The target was a cyanobacterial 8-oxo-dGTP diphosphatase, represented by this sequence: MVQVAIAIIHQNDRYLLQLRDNIPTIVYPGCWGLFGGHLEVGETPEEALVREIKEEIDYDVVNFSKFASYEDNKVTRHVFILPLTVKINQLTLKEGWDFALVSANDIREGKIYSHKANQMQPLGDIHHKILLDYLS

The starting design was an 85-residue minibinder: SRLARLLATRRFGAAFATLHSLAEGFDRLTAGEKRRLLGAAQRVADQAERNPDVPPRLKRKIYNVELFVLIKVSDDDDNNGSAGQ

The two are predicted to dock like this:
């Protein structure tokens, strides 16, 4: 069973999303989604969350809370909520094609402009569902 | 196999490159080859996780291709469509 920890990162009614690399050997290539990643052996979902956010955007997580778990027969997704306490220009995107703070309306539309891609890119299906659940 | 030899000598960069190449051609693989690729990706991911010398970025690349293969094999088997992290 694969386990991942992912984060709904929020600031002033906006949400920090990652545009995944547009390469054919990853799931949801070129799609917007949540930051996070795979749990390692012996790691709690909370430990994985803190490690992944540091690795992906160089942000030291201070506070977070559990939102929900989403499970199918192959993957368990531990979903957390965390406030972003710095401006986006103080972050470094270390993984992925682009990142952006987006509005709830952008999320509901399911397509978000990427400056790096120079076009609209879709939200990945499962991360889109999770975000819509959170906003409801 | 080539992946087993690479793992025995702890050459995780080369193991990733091999997995990546096979995953790029996933749709051309037979059903048996697809299942063997999944098993191999899981073994490479497990061993990379246990080895502290593997750089975090390389571990992430290995996990990403493992998840891709898992979802692709799962889609072939049951059509539930689950994907992503």
């Amino acid at each position: 069973m694969v386990q991942v920890a992912i984060a709904i990162i929020h600031q002033n009614d906006r949400y920090l999303l990652q545009l995944r690399d547009n390469i054919p050997t990853i799931v949801y290539p070129g799609c917007w989604g949540l930051f996070g990643g795979h749990l390692e052996v012996g790691e709690t979902p909370e430990e994985a969350l803190v490690r992944e956010i540091k690795e992906e955007i160089d942000y030291d997580v201070v506070n977070f809370s559990k939102f929900a778990s989403y499970e199918d027969n192959k993957v368990t997704r531990h979903v957390f909520i965390l406030p972003l306490t710095v401006k986006i220009n103080q972050l470094t995107l270390k993984e992925g094609w682009d990142f952006a703070l987006v509005s709830a309306n952008d999320i509901r539309e399911g397509k978000i402009y990427s400056h790096k891609a120079n076009q609209m890119q879709p939200l990945g299906d499962i991360h889109h569902k999770i975000l819509l659940d959170y906003l409801s | 196999s080539r992946l087993a030899r690479l793992l025995a000598t702890r050459r995780f960069g080369a193991a990733f490159a091999t997995l990546h190449s096979l995953a790029e051609g996933f749709d051309r693989l037979t059903a048996g080859e697809k299942r063997r690729l999944l098993g191999a990706a899981q073994r490479v991911a497990d061993q990379a996780e246990r080895n502290p010398d593997v750089p975090p970025r390389l571990k992430r690349k290995i996990y990403n291709v493992e998840l891709f293969v898992l979802i692709k094999v799962s889609d072939d088997d049951d059509n539930n469509g689950s994907a992503g992290q």

The site on the target combined an acidic cluster (Glu52, Glu55, Glu56 and Glu95) with a largely nonpolar loop running from Pro24 to Tyr28. It also took in His38, Glu40 and Val41, and a stretch bearing the basic Lys74 and Arg77. The binder laid its third helix across this surface, with its first helix beside target Thr25, its second beside target Val41, and its tail near target Arg77. All structures were computed rather than measured, as was every verdict on whether a change strengthened, weakened or maintained binding. Each round altered the incumbent, the best design up to that point, and was compared with it.

The first round changed arginine 60 to asparagine and leucine 70 to glutamate, and predicted affinity fell steeply. Both positions lay on the third helix, where Arg60 had formed salt bridges across the target's acidic cluster and Leu70 had rested against target Lys74. The variant could not be placed reliably on the target. Short, neutral asparagine would be a poor substitute for arginine among carboxylates, although this round did not separate the two changes.

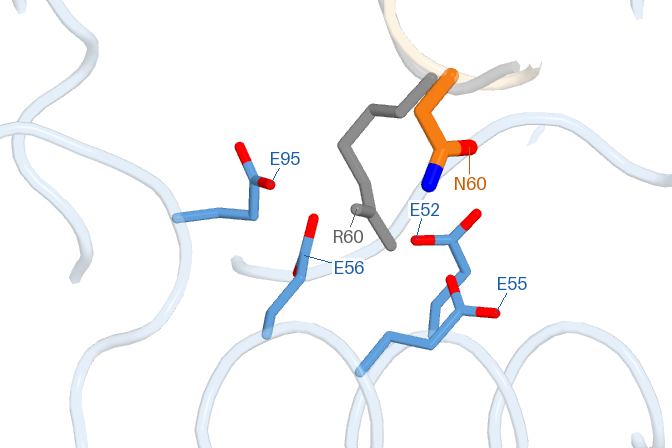
Arginine 60 to asparagine, overlaid on the earlier pose, with the old side chain in gray, the new one in orange, and target Glu52, Glu55, Glu56 and Glu95 in blue. Each close-up shows one of several predicted models, with close polar atoms joined by dashes; the description keeps to bonds found in a majority of the models.

Changing leucine 67 to phenylalanine was predicted to be harmless, with no clear gain. From the third helix, the leucine had touched target Val27, and the larger ring reached target Val2 and Val75 as well. This nonpolar patch appeared to accept either side chain, and the incumbent kept its leucine.

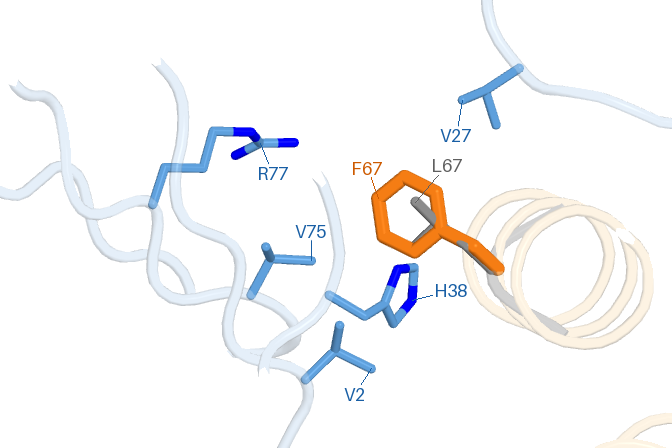
Leucine 67 to phenylalanine, with target Val2, Val27, His38, Val75 and Arg77.

Asparagine 64 to histidine, together with glycine 84 to isoleucine, came out far behind in the prediction. Asn64 on the third helix had only grazed target Thr25 and Ile26, while Gly84 in the tail had made a backbone hydrogen bond to target Arg77. No dependable binding mode remained. Both replacements added bulk, so crowding at either position was a possible cause.

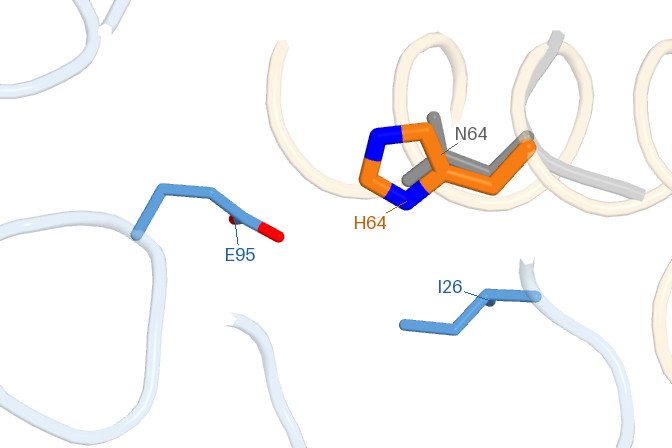
Asparagine 64 to histidine, shown with target Ile26 and Glu95.

The fourth round changed leucine 70 to asparagine alone, and the predicted effect was strongly negative. The leucine had lain against target Lys74, and without it the complex had no well-defined arrangement. Lysine carries its charge at the end of a hydrocarbon chain, which makes a good partner for a nonpolar residue. A need for such packing would also fit the earlier result with glutamate here.

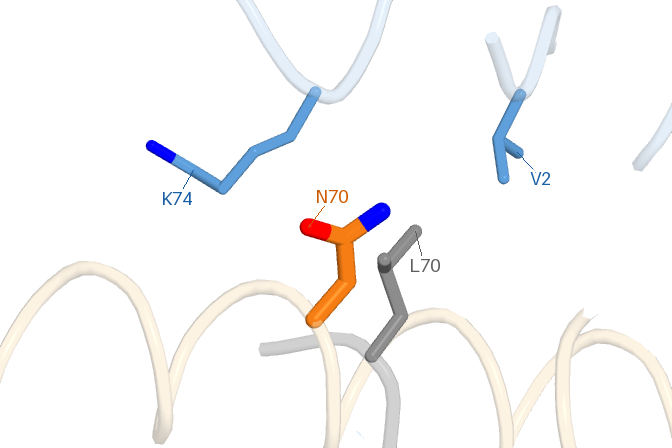
Leucine 70 to asparagine, beside target Val2 and Lys74.

With glutamate 24 changed to tryptophan and valine 65 to threonine, predicted affinity was much lower. Glu24 on the first helix had leaned on target Thr25, which Val65 on the third helix only brushed. The variant's position on the target was uncertain. The large indole may have been hard to accommodate, or the polar threonine may have disturbed the binder's own packing.

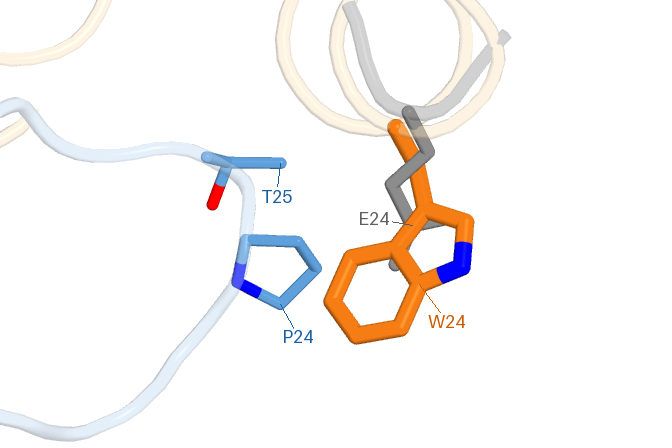
Glutamate 24 to tryptophan, with target Pro24 and Thr25.

Alanine 23 to leucine was predicted to be very harmful. The alanine, on the first helix, had sat directly against target Thr25, and the leucine variant gave no convincing complex. Where a methyl group already reaches the partner, a longer, branched side chain can hold the surfaces apart, and this probably happened here.

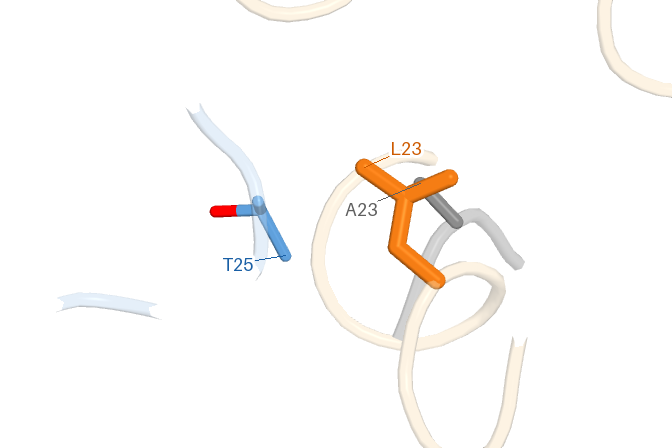
Alanine 23 to leucine, next to target Thr25.

The seventh round paired proline 56 to leucine with serine 82 to glutamine, and predicted affinity fell sharply. Pro56, early in the third helix, had scarcely met target Glu55, and Ser82 in the tail had no consistent partner. Such slight contacts did not explain why the variant lacked a reliable pose. Proline often suits the start of a helix, so an effect on the binder's shape was conceivable.

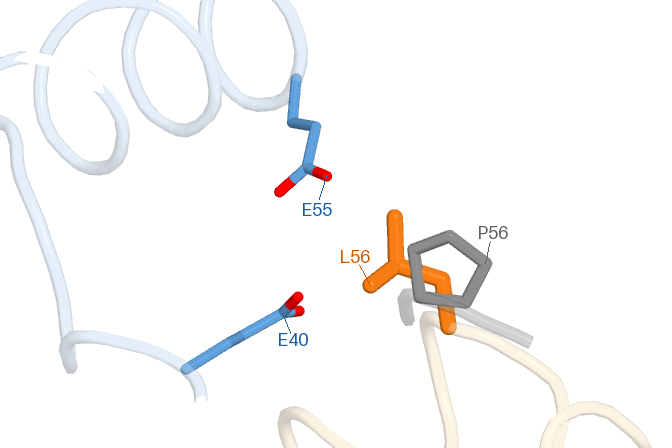
Proline 56 to leucine, with target Glu40 and Glu55.

Glutamate 49 to phenylalanine and arginine 57 to lysine together had a large negative predicted effect. Glu49 on the second helix had contacted target Glu40 and Val41 and hydrogen-bonded to the Val41 backbone. Arg57 on the third helix had bonded to the backbone of target Lys94. Phenylalanine lacks a polar group and lysine has less reach than arginine, so either change might explain why no trustworthy pose emerged.

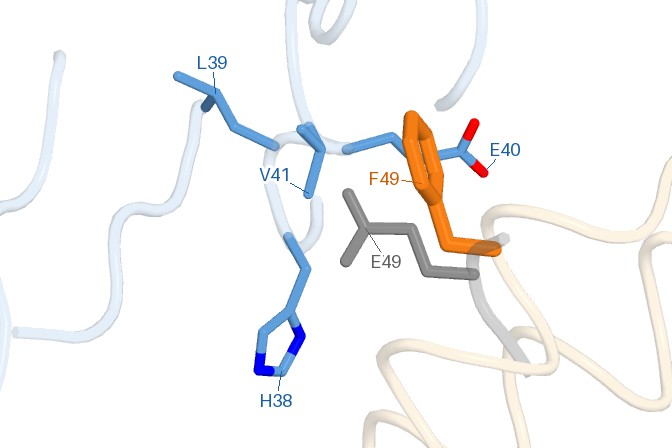
Glutamate 49 to phenylalanine, with target His38, Leu39, Glu40 and Val41.

A variant combining tyrosine 63 to phenylalanine with valine 69 to glutamate came out far behind in the prediction. On the third helix, Tyr63 had pressed against target His38, whereas Val69 had made no lasting contact with the target. The variant could not be positioned with confidence. The lost hydroxyl may have mattered, but a charge in place of valine could equally have unsettled the binder's fold.

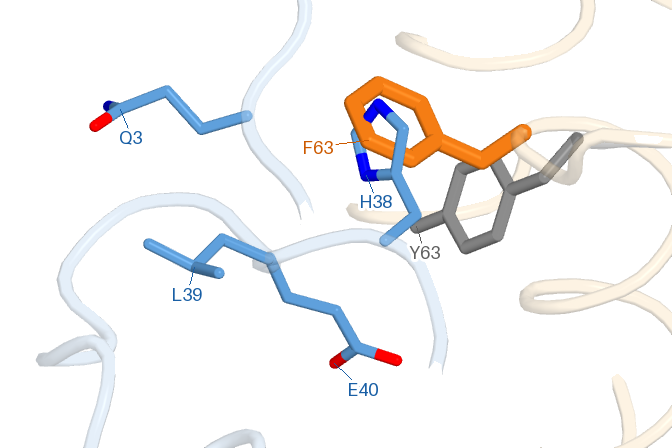
Tyrosine 63 to phenylalanine, overlaid on the earlier pose, with target Gln3, His38, Leu39 and Glu40.

When glycine 84 was changed to tryptophan, predicted affinity was lower. The glycine backbone had hydrogen-bonded to target Arg77, and the variant had no clear placement. A bulky nonpolar group may have hindered the tail from settling there, consistent with the earlier variant carrying isoleucine. The starting design was still the incumbent.

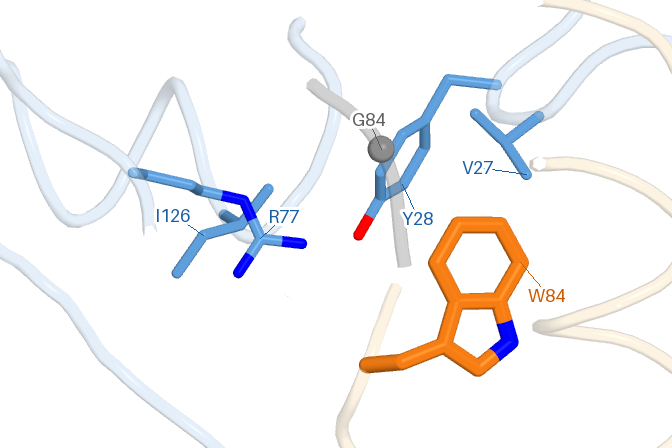
Glycine 84 to tryptophan, overlaid on the earlier pose, with target Val27, Tyr28, Arg77 and Ile126.

The eleventh round changed glutamate 49 to serine, and predicted affinity rose greatly. Serine gave up the packing against target Glu40 and Val41 but kept the hydrogen bond to the Val41 backbone. Binder Arg50 now lay against that valine, and binder Tyr63 gained a hydrogen bond to target Glu40 and a backbone hydrogen bond to target His38. Removing a carboxylate from beside Glu40 probably relieved repulsion, and the small polar replacement, unlike phenylalanine, may have let its neighbours close in. This variant became the incumbent.

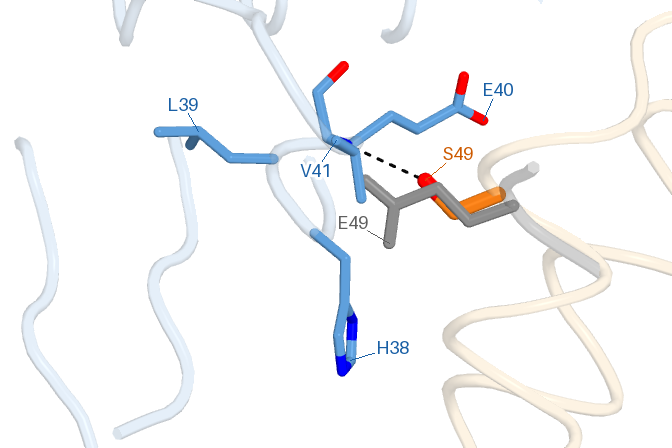
Glutamate 49 to serine, with target His38, Leu39, Glu40 and Val41.

Phenylalanine 68 to tyrosine left predicted affinity about level. Either ring, projecting from the third helix, lay against target Thr25 and Ile26. The added hydroxyl found no new partner, which suggested that the ring supplied the useful contact. Phe68 was retained.

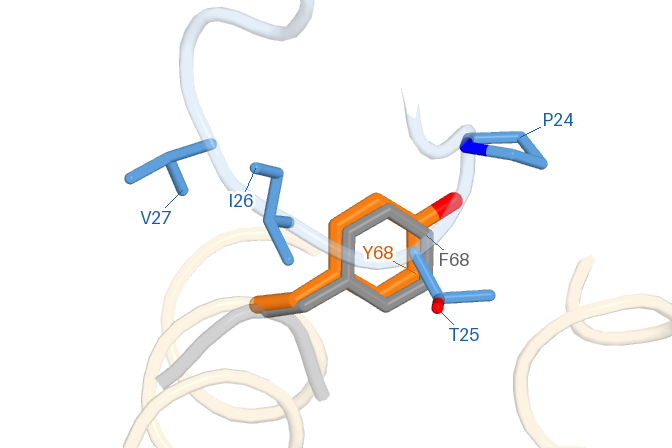
Phenylalanine 68 to tyrosine, beside target Pro24, Thr25, Ile26 and Val27.

Histidine 20 to aspartate was predicted to be helpful. At this first-helix position, both residues touched target Thr25 and hydrogen-bonded to it, so the contacts alone did not account for the gain. A compact carboxylate may simply have been the better acceptor for that bond. Asp20 joined Ser49 in the incumbent.

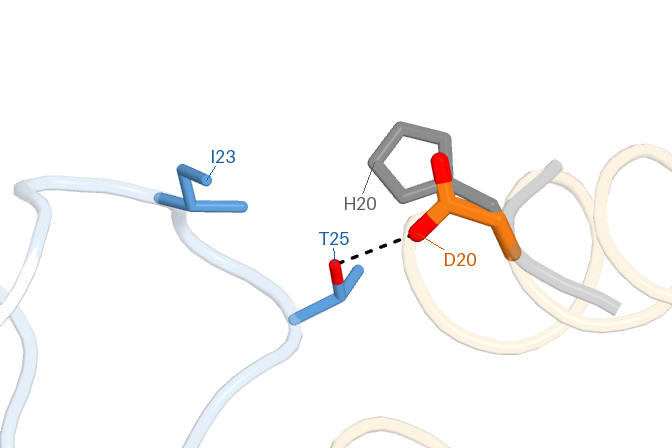
Histidine 20 to aspartate, with target Ile23 and Thr25.

The next round changed glutamate 24 to leucine and isoleucine 71 to valine, and the pair came out ahead in the prediction. In the incumbent, Glu24 only skimmed target Pro24 and Thr25, whereas leucine settled against both. On the third helix, Val71 preserved the isoleucine's contacts with target Val27 and Lys74, and in the tail Gln85 gained a backbone hydrogen bond to target Arg77. A medium-sized nonpolar residue plausibly suited the proline ring better than glutamate or tryptophan, but neither change was tested alone. Both were carried forward.

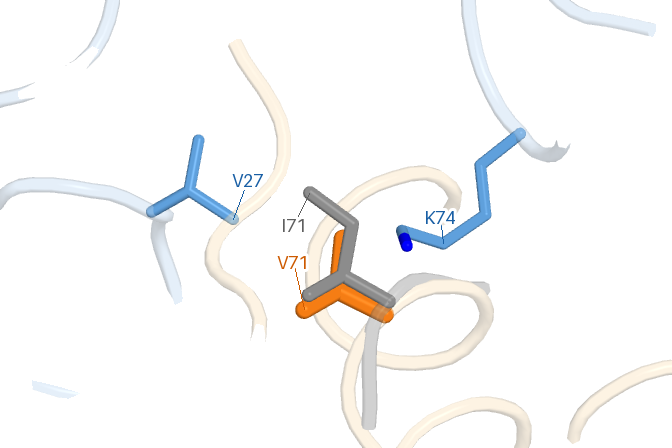
Isoleucine 71 to valine, with target Val27 and Lys74.

On changing valine 65 to tyrosine, predicted affinity fell a long way. Like the valine, the tyrosine made only glancing contact with target Thr25. The losses appeared on the first helix, where Asp20 no longer packed against target Thr25 and Leu24 lost its packing with target Pro24 and Thr25. The large ring may have shifted that helix, disturbing an interface in which it took little direct part.

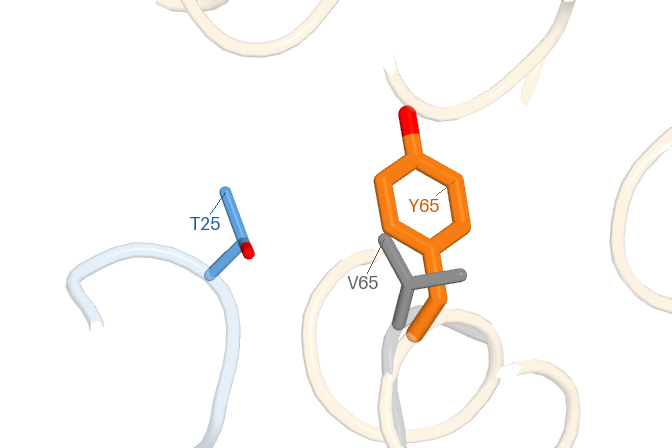
Valine 65 to tyrosine, near target Thr25.

Aspartate 20 to glycine, combined with aspartate 78 to glycine, had a negative predicted effect. Gly20 hardly reached target Thr25 and lacked the aspartate's hydrogen bond, while position 78, late in the third helix, lost a faint contact with target Asn73. New tail contacts, Ser82 against target Ile126 and the Ala83 backbone with target Arg77, did not compensate. The missing bond was a likely cause, though glycine could also have loosened either helix. The incumbent kept both aspartates.

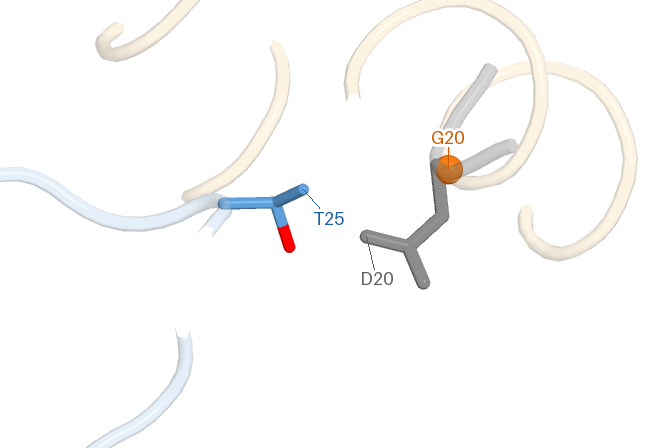
Aspartate 20 to glycine, with target Thr25.

The predicted effect of alanine 83 to serine was roughly neutral. The alanine had rested on target Tyr28, whereas serine found no stable partner, and binder Gln85 lost its backbone hydrogen bond to target Arg77. These tail contacts therefore seemed to contribute little. The change was not adopted.

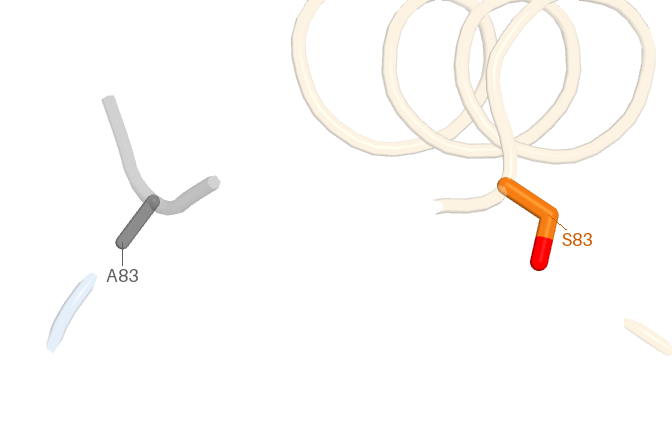
Alanine 83 to serine, with the old binder overlaid on the new pose and no target residue near enough to be drawn.

Tyrosine 63 to histidine gave a much lower predicted affinity. In the incumbent, the tyrosine nestled against target His38 and Glu40 and hydrogen-bonded to the latter. With histidine, no credible binding arrangement was found. Its smaller, more polar ring probably could not supply the same packing while also reaching the carboxylate, and Tyr63 stayed.

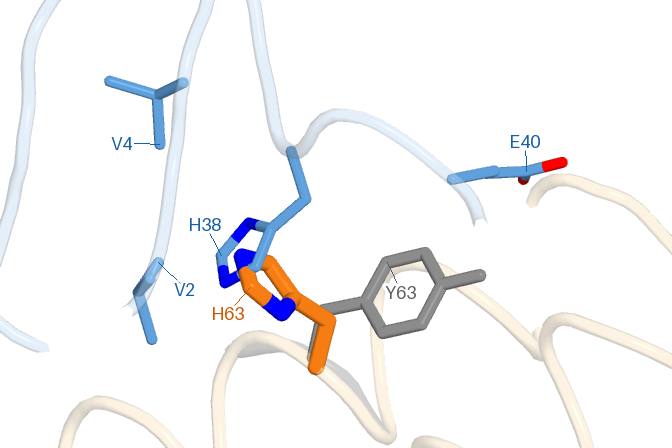
Tyrosine 63 to histidine, overlaid on the earlier pose, with target Val2, Val4, His38 and Glu40.

Glycine 84 to asparagine was predicted to be harmless but offered no advantage. By this stage the glycine only brushed target Tyr28, Lys74 and Arg77, and asparagine made similarly light contact with target Val27, Tyr28, Val75 and Arg77. A modest polar residue seemed easier to accommodate than isoleucine or tryptophan, although those had been tried in the starting design. The incumbent was unchanged.

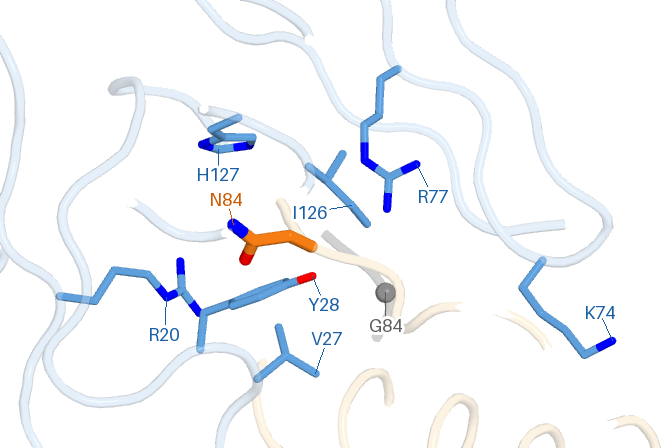
Glycine 84 to asparagine, with nearby target residues including Val27, Tyr28, Lys74 and Arg77.

The best design overall came from the fourteenth round and carried histidine 20 to aspartate, glutamate 24 to leucine, glutamate 49 to serine and isoleucine 71 to valine. Its predicted affinity was far higher than that of the starting design, and its interface was modelled with confidence.

Its sequence was: SRLARLLATRRFGAAFATLDSLALGFDRLTAGEKRRLLGAAQRVADQASRNPDVPPRLKRKIYNVELFVLVKVSDDDDNNGSAGQ

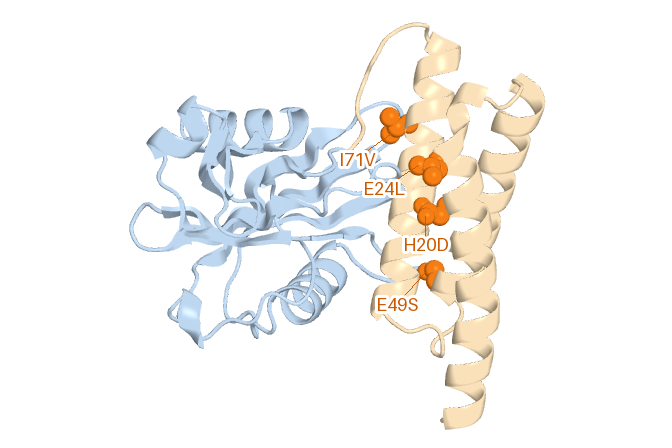
The whole final complex, with the target in pale blue, the binder in pale orange, and side chains that differ from the start as orange spheres.

Against this target, the predictions favored a binder whose third helix carried most of the interface. Its basic residues met the target's acids, with Arg60 in the acidic cluster, Arg57 at target Glu95 and Lys59 at target Glu40. Tyr63 provided a ring for packing against target His38 and a hydrogen bond to target Glu40. Further along, the favored side chains were largely nonpolar: leucine or phenylalanine at 67, phenylalanine or tyrosine at 68, and valine or isoleucine at 71 covered the target loop from Thr25 to Val27, while Leu70 lay against target Lys74.

On the supporting helices, the predictions favored a small hydrogen-bonding residue at 49, serine there giving the clearest gain. Around target Pro24 and Thr25 they preferred aspartate at 20, alanine at 23 and, on the evidence of a paired change, leucine at 24. The tail tolerated modest polar substitutions. The features predicted to be worth avoiding were glutamate at 49 beside target Glu40, added bulk at 23 or 65, histidine at 63, a polar residue at 70 and a large nonpolar residue at 84. Paired changes also argued, less firmly, against giving up Arg60 or the hydrogen bond from position 20.